# Nanobody substitutions against a Pseudomonas restriction endonuclease

A helical surface rich in long, polar side chains poses a chemical problem: a binder has to find nonpolar area to cover without leaving charged groups buried and unpaired. The target here was such a surface on a Pseudomonas restriction endonuclease, possibly a single domain of the enzyme.

Target sequence: MPSSVARARAYAFYRQEGRCYYCDYPMYVTSPRKYAQLYGCSRQQALQMQCTAEHLVAKCEGGSNRPSNIAAACKVCNVRRHQGKVALPPQAYRELVQSKVMEGRWHPFRLAGSVVQP

Starting nanobody (VHH, 126 residues): QVQLVESGGGLVQAGDSLRLSCAASGRTFSDYPMGWFRQALGKEREFVAVIFSVTGIPYYTDSVKGRFTISRDNAKNTVYLQMNSLKPEDTAVYYCARIRLGFRRGAFSTAYVDYWGQGTQVTVSS

Modelled complex:
Amino acid sequence: MPSSVARARAYAFYRQEGRCYYCDYPMYVTSPRKYAQLYGCSRQQALQMQCTAEHLVAKCEGGSNRPSNIAAACKVCNVRRHQGKVALPPQAYRELVQSKVMEGRWHPFRLAGSVVQP
Amino acid sequence: QVQLVESGGGLVQAGDSLRLSCAASGRTFSDYPMGWFRQALGKEREFVAVIFSVTGIPYYTDSVKGRFTISRDNAKNTVYLQMNSLKPEDTAVYYCARIRLGFRRGAFSTAYVDYWGQGTQVTVSS
Repeated sequence: MPSSVARARAYAFYRQEGRCYYCDYPMYVTSPRKYAQLYGCSRQQALQMQCTAEHLVAKCEGGSNRPSNIAAACKVCNVRRHQGKVALPPQAYRELVQSKVMEGRWHPFRLAGSVVQP
Repeated sequence: QVQLVESGGGLVQAGDSLRLSCAASGRTFSDYPMGWFRQALGKEREFVAVIFSVTGIPYYTDSVKGRFTISRDNAKNTVYLQMNSLKPEDTAVYYCARIRLGFRRGAFSTAYVDYWGQGTQVTVSS
């Protein structure tokens, strides 16, 4: 049987229509190659979009493995949220990430449909 | 269940200022980004500004950056748009909007809006 965290992530991925909880970019579960082909990015860039289990309240802060505490987030967003001393609360982090995506300063690549001239 | 009511529109001359207000009903105001869109005659409704709920970070379309300021008062469930140095091309119906987090193609498109206000007319004469 998959772990409870793995099941919660799979459920979150389904509920989120395959999109990252924070940046709203599509993610992959198994195939970075198919992702790269579909979205027009390099294989190395696609690797950053792997779906991960995100604890909304971090485990070190008492967060559970229950589905209510697990979101699906891309590897980049998950890693960056937990690099500092204290992770931002999920909604504040989501807003920060989306503001940086809008500025083009979050991901090293843009989705094919997001490249629009002024 | 959510109602958004704009006010503060009117007829002004180029160079003037106006302040738009949007009063939100319901308890969900403080949980969502709030924004302003506008629609000029014969054109599609376009994004103007958004202010995030928790961080308070604002974002503006390029044509209004430096002239318009969005703010919010969570105690009054109200979002504001201060419009300075108005130009005739700012003439439009201005709509208050509650925006879902989570953007797909074209940040702040109308597809991400949960609720719209009824709109308030701003007319800038030369």

All structures and binding effects were modelled, and none has been tested by experiment. Numbering runs sequentially along each chain and follows no antibody scheme. Each mutant was made from, and compared with, the best design up to that point, called the reference. The first reference was the starting nanobody, which could not be placed reliably on the target.

## Y59N/G102S

Y59N/G102S was predicted to be favorable for binding and became the reference. The nanobody now had a defined position. Its Asn59, in CDR2, hydrogen-bonded to target Ser99 and lay against Ser99 and Met102, while its Ser102, in CDR3, grazed target Arg94. A short amide plausibly suits the serine hydroxyl, although neither substitution was tested alone.

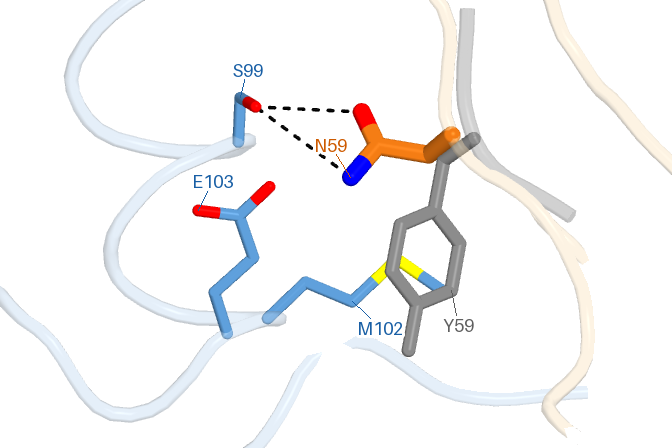
Y59N beside target Ser99, Met102 and Glu103, with the old side chain gray, the new one orange and target residues blue. Here and below, any dashes link polar atoms that lie close in one sampled model; the text goes by what most predictions agree on, which may be fewer bonds.

## V54K/N59S

Predicted affinity after V54K/N59S stood below that of the reference. In CDR2, Lys54 kept the valine's contacts with target Ala92 and Glu95, including a backbone hydrogen bond, and also reached Gln91. Ser59 lost the hydrogen bond to target Ser99 and only brushed it and Met102. Serine may be too short here, though the lysine could share the blame.

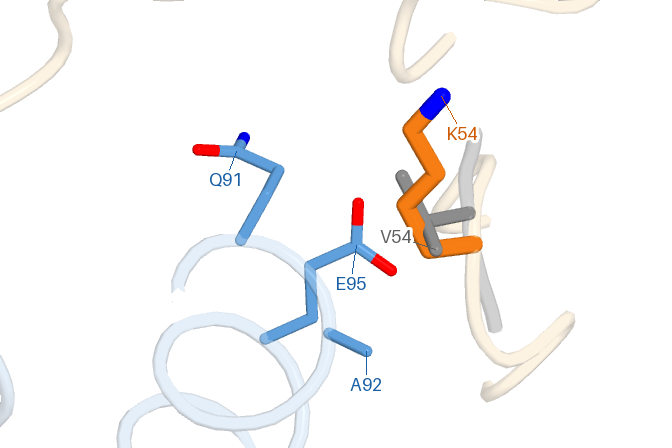
V54K with target Gln91, Ala92 and Glu95.

## F103L/F108G

For F103L/F108G, both in CDR3, the prediction was enhanced binding, and the pair was carried forward. The nanobody shifted: its residue 103 moved from target Gln98 to Tyr21, Gly108 gave up the phenylalanine's contact with target Met102, and the backbone of its Leu101 gained a hydrogen bond to target Arg94. Shedding bulk may have let the loop settle better.

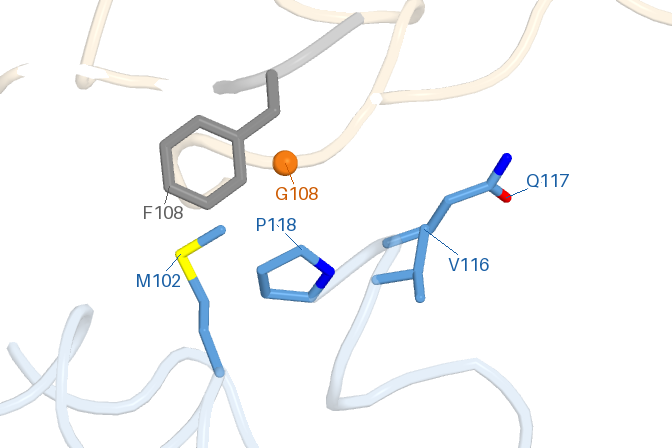
F108G with target Met102, Val116, Gln117 and Pro118.

## F52M/G106D

F52M/G106D was predicted to be strongly unfavorable for binding. The mutant had no dependable placement. In the reference, CDR2 Phe52 had rested on target Glu95, Gln98 and Ser99, whereas CDR3 Gly106 had made no lasting contact. Either losing the flat ring or putting a charge in place of a flexible glycine could have been responsible.

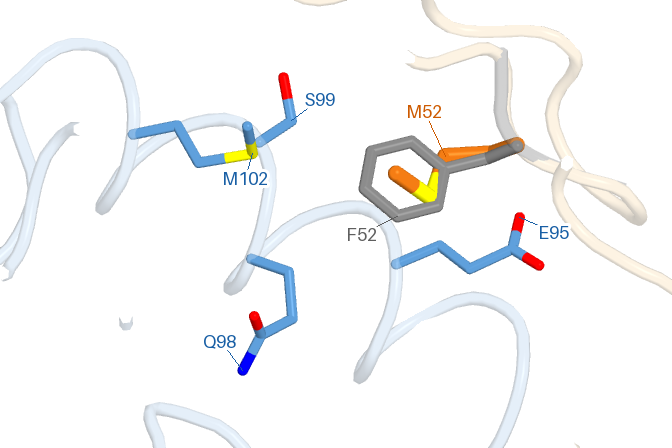
F52M, overlaid on the reference pose, with target Glu95, Gln98, Ser99 and Met102.

## F52Y/N59Y

Modelled affinity after F52Y/N59Y fell far below that of the reference. In a shifted pose, the nanobody's Tyr52 still met target Glu95 and Ser99 but missed Gln98. Its Tyr59 lay on target Met102 and Glu103, without the asparagine's hydrogen bonds to the side chain and backbone of Ser99. The larger ring at 59 probably could not reproduce that close polar fit, but the new hydroxyl at 52 may also have hurt.

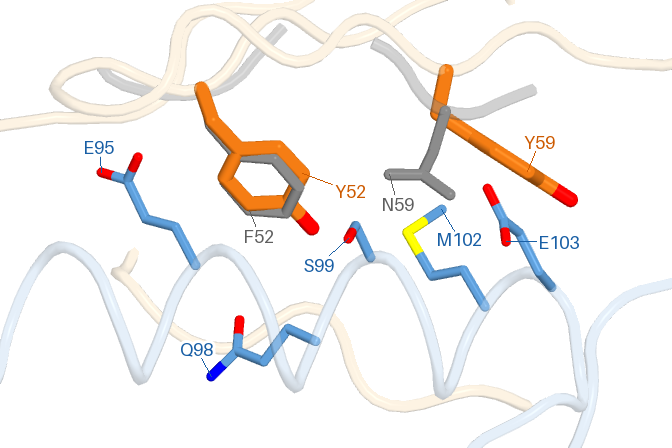
F52Y/N59Y with target Glu95, Gln98, Ser99, Met102 and Glu103.

## F52W/G56H

The predicted call on F52W/G56H was essentially no change in binding, so the reference stayed. Trp52 covered target Glu95, Gln98 and Ser99 as phenylalanine had, suggesting room for a larger aromatic. His56, also in CDR2, lost the glycine's faint contact with Glu95. The pose moved, and the bond from the nanobody's Leu101 backbone to target Arg94 disappeared.

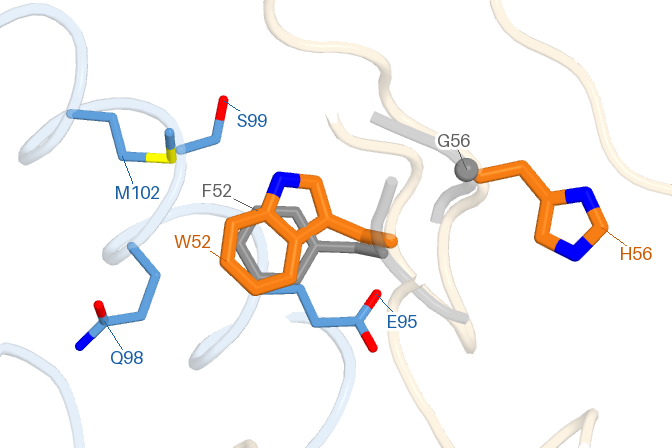
F52W/G56H with target Glu95, Gln98, Ser99 and Met102.

## V54G/R105Y

V54G/R105Y was computed to be highly unfavorable for binding. The model could no longer settle on a placement. Glycine removed the CDR2 side chain that had covered target Ala92 and Glu95, and tyrosine removed the CDR3 charge that had formed a salt bridge with target Glu17. Either loss could have mattered.

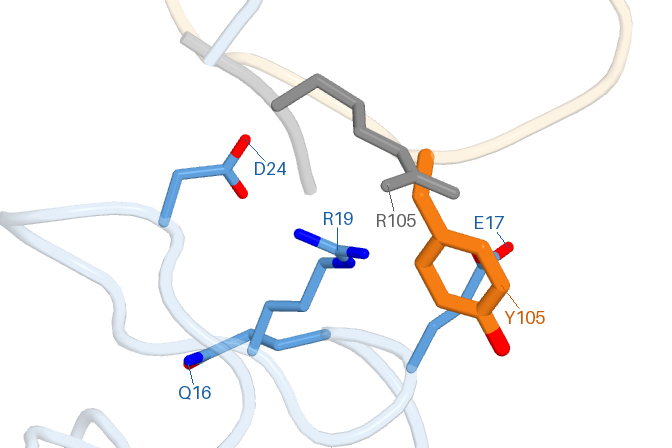
R105Y, overlaid on the reference pose, with target Gln16, Glu17, Arg19 and Asp24.

## F52T

Predicted affinity after F52T stood far below that of the reference. This single substitution was enough to leave the nanobody without a reliable pose. A small, branched threonine presumably cannot span target Glu95, Gln98 and Ser99 across a turn of helix as an aromatic ring does.

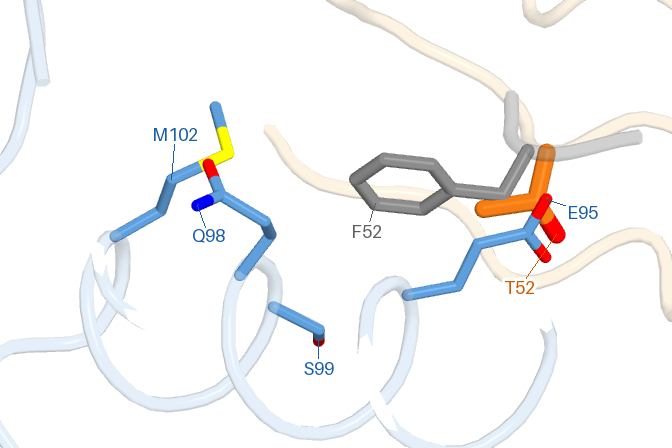
F52T, overlaid on the reference pose, with target Glu95, Gln98, Ser99 and Met102.

## S53P/Y112G

S53P/Y112G was expected to enhance binding and became the reference. In CDR2, Pro53 traded the serine's side-chain and backbone hydrogen bonds to target Glu95 for packing against it. CDR3 position 112 had no persistent contact before or after. As the pose shifted, the nanobody's Leu103 settled on target Arg94 and Gln98, and its Arg105 backbone bonded to target Asp24. Proline may have stiffened CDR2 usefully, but its share cannot be separated from the glycine's.

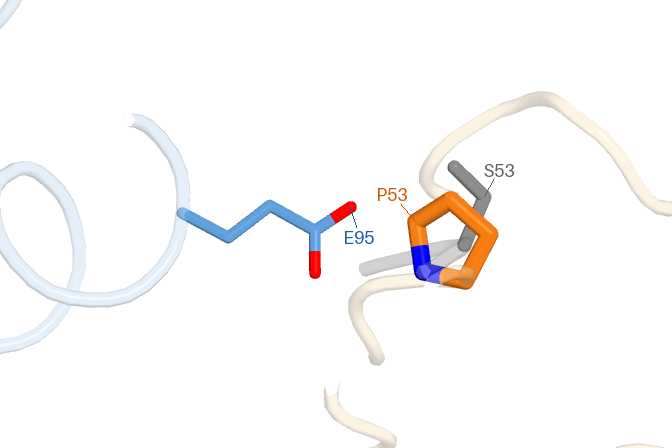
S53P with target Glu95.

## R105H

R105H was predicted to be about neutral for binding and was not kept. His105 lost the backbone hydrogen bond to target Asp24 and only skimmed Asp24, Gln117 and Pro118. The nanobody's neighboring Arg104 came against target Arg19, adding contact but bringing like charges together. Arginine at 105 thus appeared replaceable in this background.

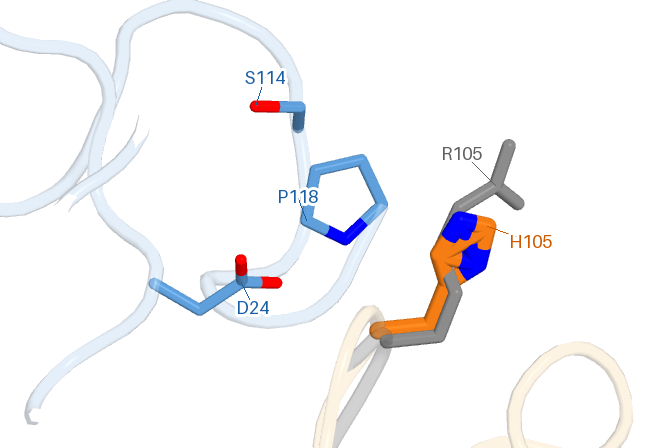
R105H with target Asp24, Ser114 and Pro118.

## T55S/L103A

Computed affinity after T55S/L103A dropped below that of the reference. CDR2 Ser55 kept the threonine's hydrogen bonds to target Glu95 but, lacking the methyl, no longer reached Ala92. CDR3 Ala103 lost target Gln98 and only grazed Arg94 and Asp24. The nanobody's Phe52 and Asn59 also lost packing against target Gln98 and Ser99, respectively. A new hydrogen bond from its Arg104 to the target Gln16 backbone apparently could not offset the thinner packing.

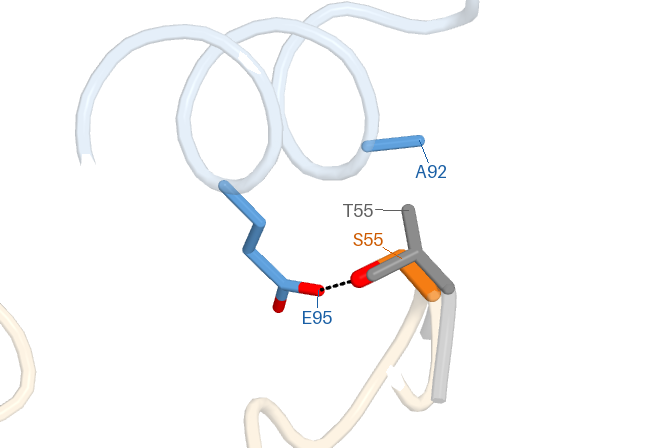
T55S with target Ala92 and Glu95.

## P53R

The prediction for P53R was sharply reduced binding. The nanobody's Arg53 made a backbone hydrogen bond to target Glu95, but formed no salt bridge and lost the proline's packing. Its Leu103 also came away from target Arg94 and Gln98. Since serine had been workable here, the arginine's bulk or charge may have disturbed how both loops sat.

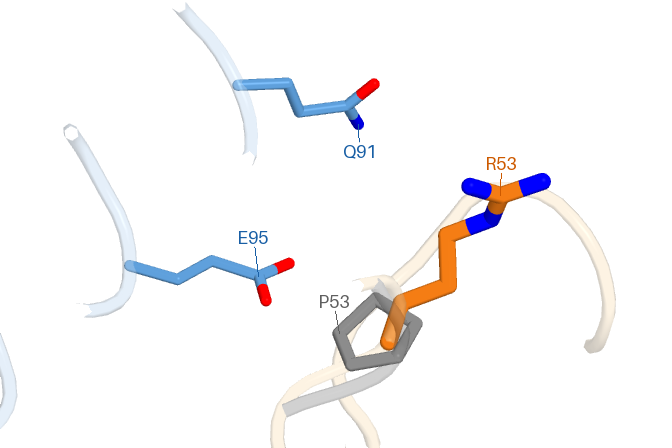
P53R with target Gln91 and Glu95.

## I57F/R105Y

I57F/R105Y was predicted to be very unfavorable for binding. CDR2 Phe57 lay on target Leu96, as isoleucine had, while CDR3 Tyr105 lost the backbone bond to target Asp24 and made no lasting contact. Histidine had lost that bond at little cost, so the contacts do not account for so large a drop.

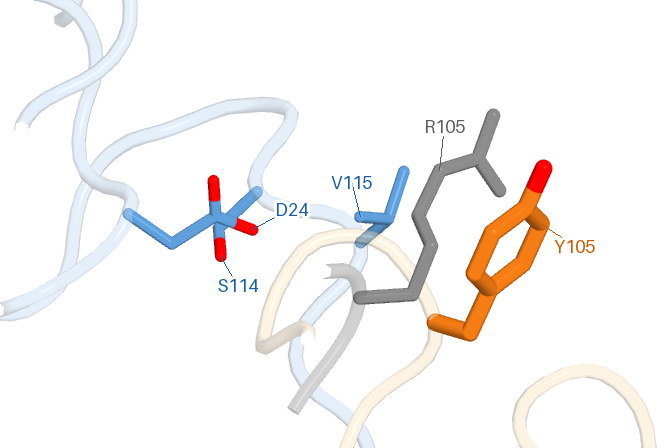
R105Y with target Asp24, Ser114 and Val115.

## L103F

Modelled affinity after L103F stood roughly level with that of the reference, which was retained. The nanobody's Phe103 rested on target Arg94 and Gln98 just as leucine had. Either large hydrophobe seemed able to cover the carbon stems of these polar residues.

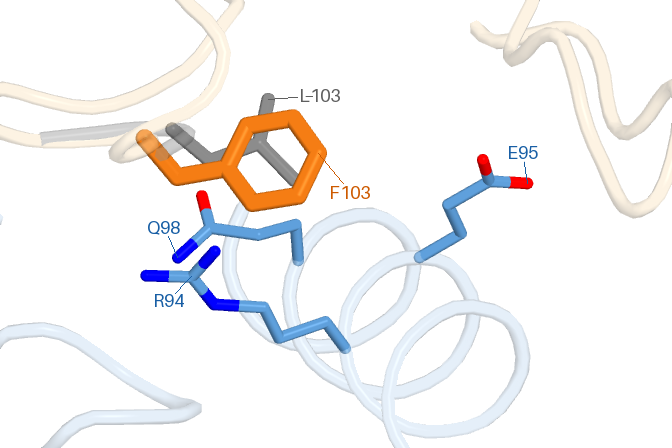
L103F with target Arg94, Glu95 and Gln98.

## L101Q

L101Q was predicted to enhance binding and was carried forward. CDR3 Gln101 preserved the backbone hydrogen bond to target Arg94, and the nanobody's Leu103 extended its contact to target Glu95. The glutamine side chain gained no partner, so the benefit may have been indirect, through loop positioning or a more polar group at the rim.

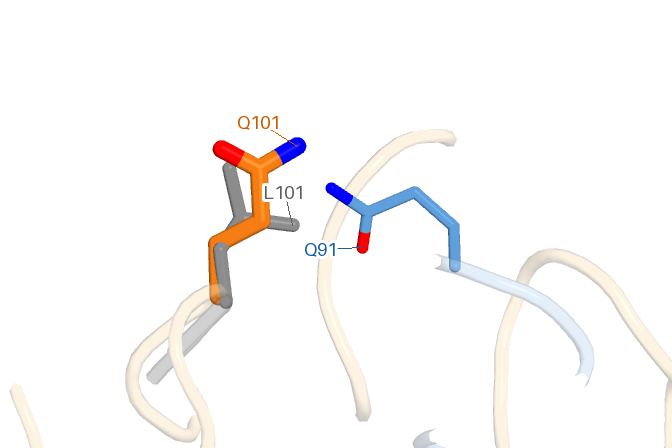
L101Q with target Gln91.

## G56L/R100E

G56L/R100E was computed to be unfavorable for binding. CDR2 Leu56 touched target Glu95 as lightly as glycine had, and CDR3 position 100 stayed out of regular contact. The losses came elsewhere: the nanobody's Leu103 left target Glu95, and its Arg105 backbone released target Asp24. The charge reversal or the loss of glycine may have altered loop shape.

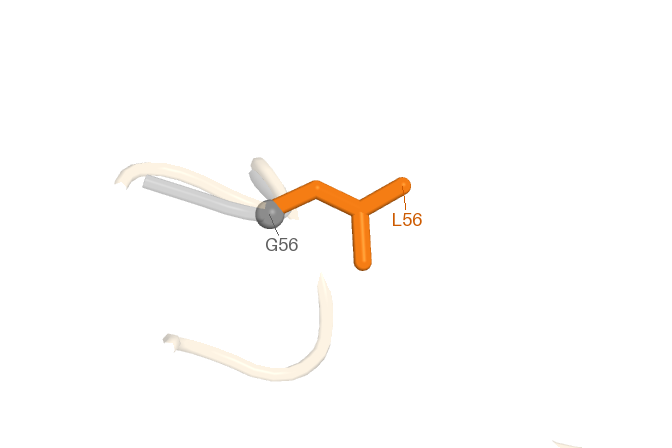
Close-up of G56L, with no target residue near enough to draw.

## I99T/D114N

Predicted affinity after I99T/D114N stood below that of the reference. Neither CDR3 position touched the target consistently before or after, yet the nanobody's Leu103 lost its hold on target Arg94 and Glu95. These residues near the loop's base may help support its conformation.

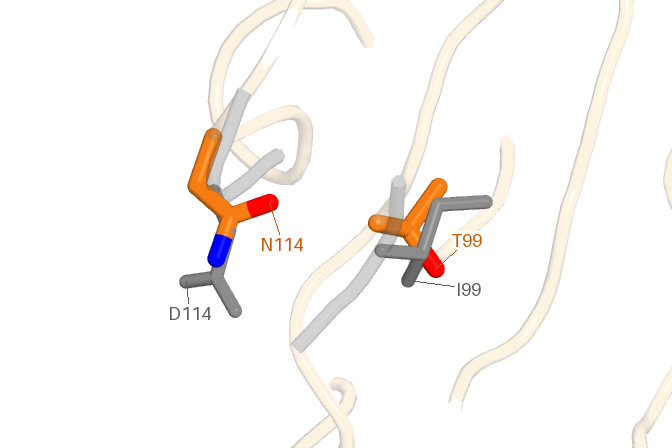
Close-up of I99T/D114N, with no target residue near enough to draw.

## I99T/R100E

For I99T/R100E, the predicted call was reduced binding. Both CDR3 positions again remained out of sustained contact. The nanobody's Leu103 gained a backbone hydrogen bond to target Gln98 but lost its packing against Glu95. This fit an indirect effect on the loop, without showing which substitution caused it.

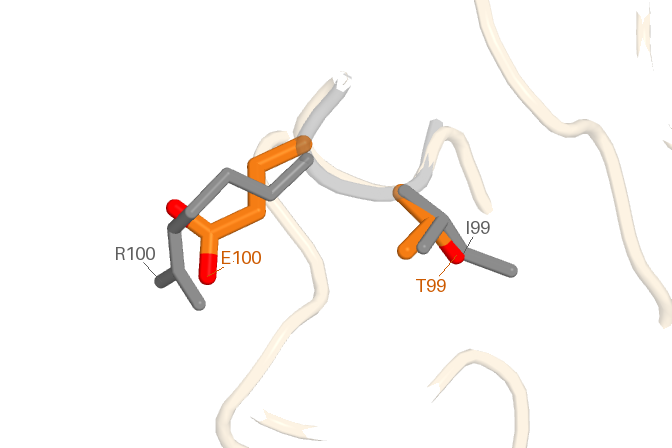
Close-up of I99T/R100E, with no target residue near enough to draw.

## The final design and what this target favors

The best design was the L101Q mutant, which carried S53P/Y59N/L101Q/G102S/F103L/F108G/Y112G relative to the start. It was predicted to bind far better than the starting nanobody, with a confidently modelled interface.

Final sequence: QVQLVESGGGLVQAGDSLRLSCAASGRTFSDYPMGWFRQALGKEREFVAVIFPVTGIPNYTDSVKGRFTISRDNAKNTVYLQMNSLKPEDTAVYYCARIRQSLRRGAGSTAGVDYWGQGTQVTVSS

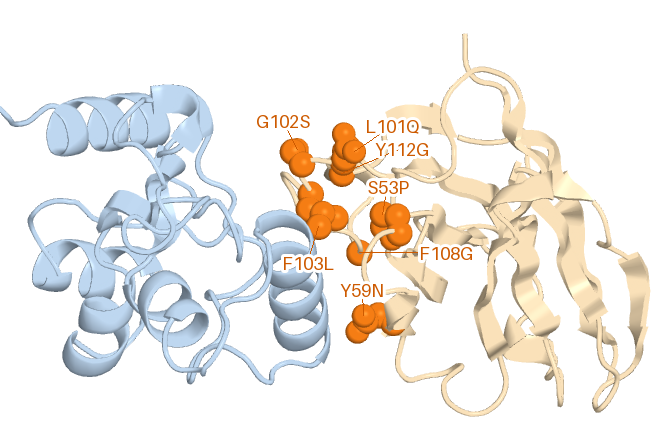
The final complex, with the target pale blue, the nanobody pale orange and side chains that differ from the start shown as orange spheres.

The predictions favor a binder that covers the target helix from Ala92 to Met102, chiefly with CDR2. They support phenylalanine, or possibly tryptophan, at nanobody position 52, over target Glu95, Gln98 and Ser99. Around Glu95 they favor compact residues: the nanobody's Pro53, Val54 and Thr55, the last two supplying hydrogen bonds. Its Asn59 offers a short amide to target Ser99, its Ile57 meets target Leu96, and its framework Phe47, with Val50 and Ala107, surrounds target Met102.

In CDR3, the predictions favor leucine or phenylalanine at 103, against target Arg94 and Gln98, and glutamine over leucine at 101. The backbones of the nanobody's Gln101 and Ser102 bond to target Arg94. Its Arg105 pairs with target Glu17 and bonds through its backbone to Asp24, although histidine did about as well when tried.

The clearest things to avoid are threonine at 52 and arginine at 53, each predicted to be very costly alone. Paired substitutions give less certain warnings against replacing Asn59, trimming positions 54, 55 or 103, placing tyrosine at 105, and altering Ile99, Arg100 or Asp114, which may shape CDR3 without steadily touching the target.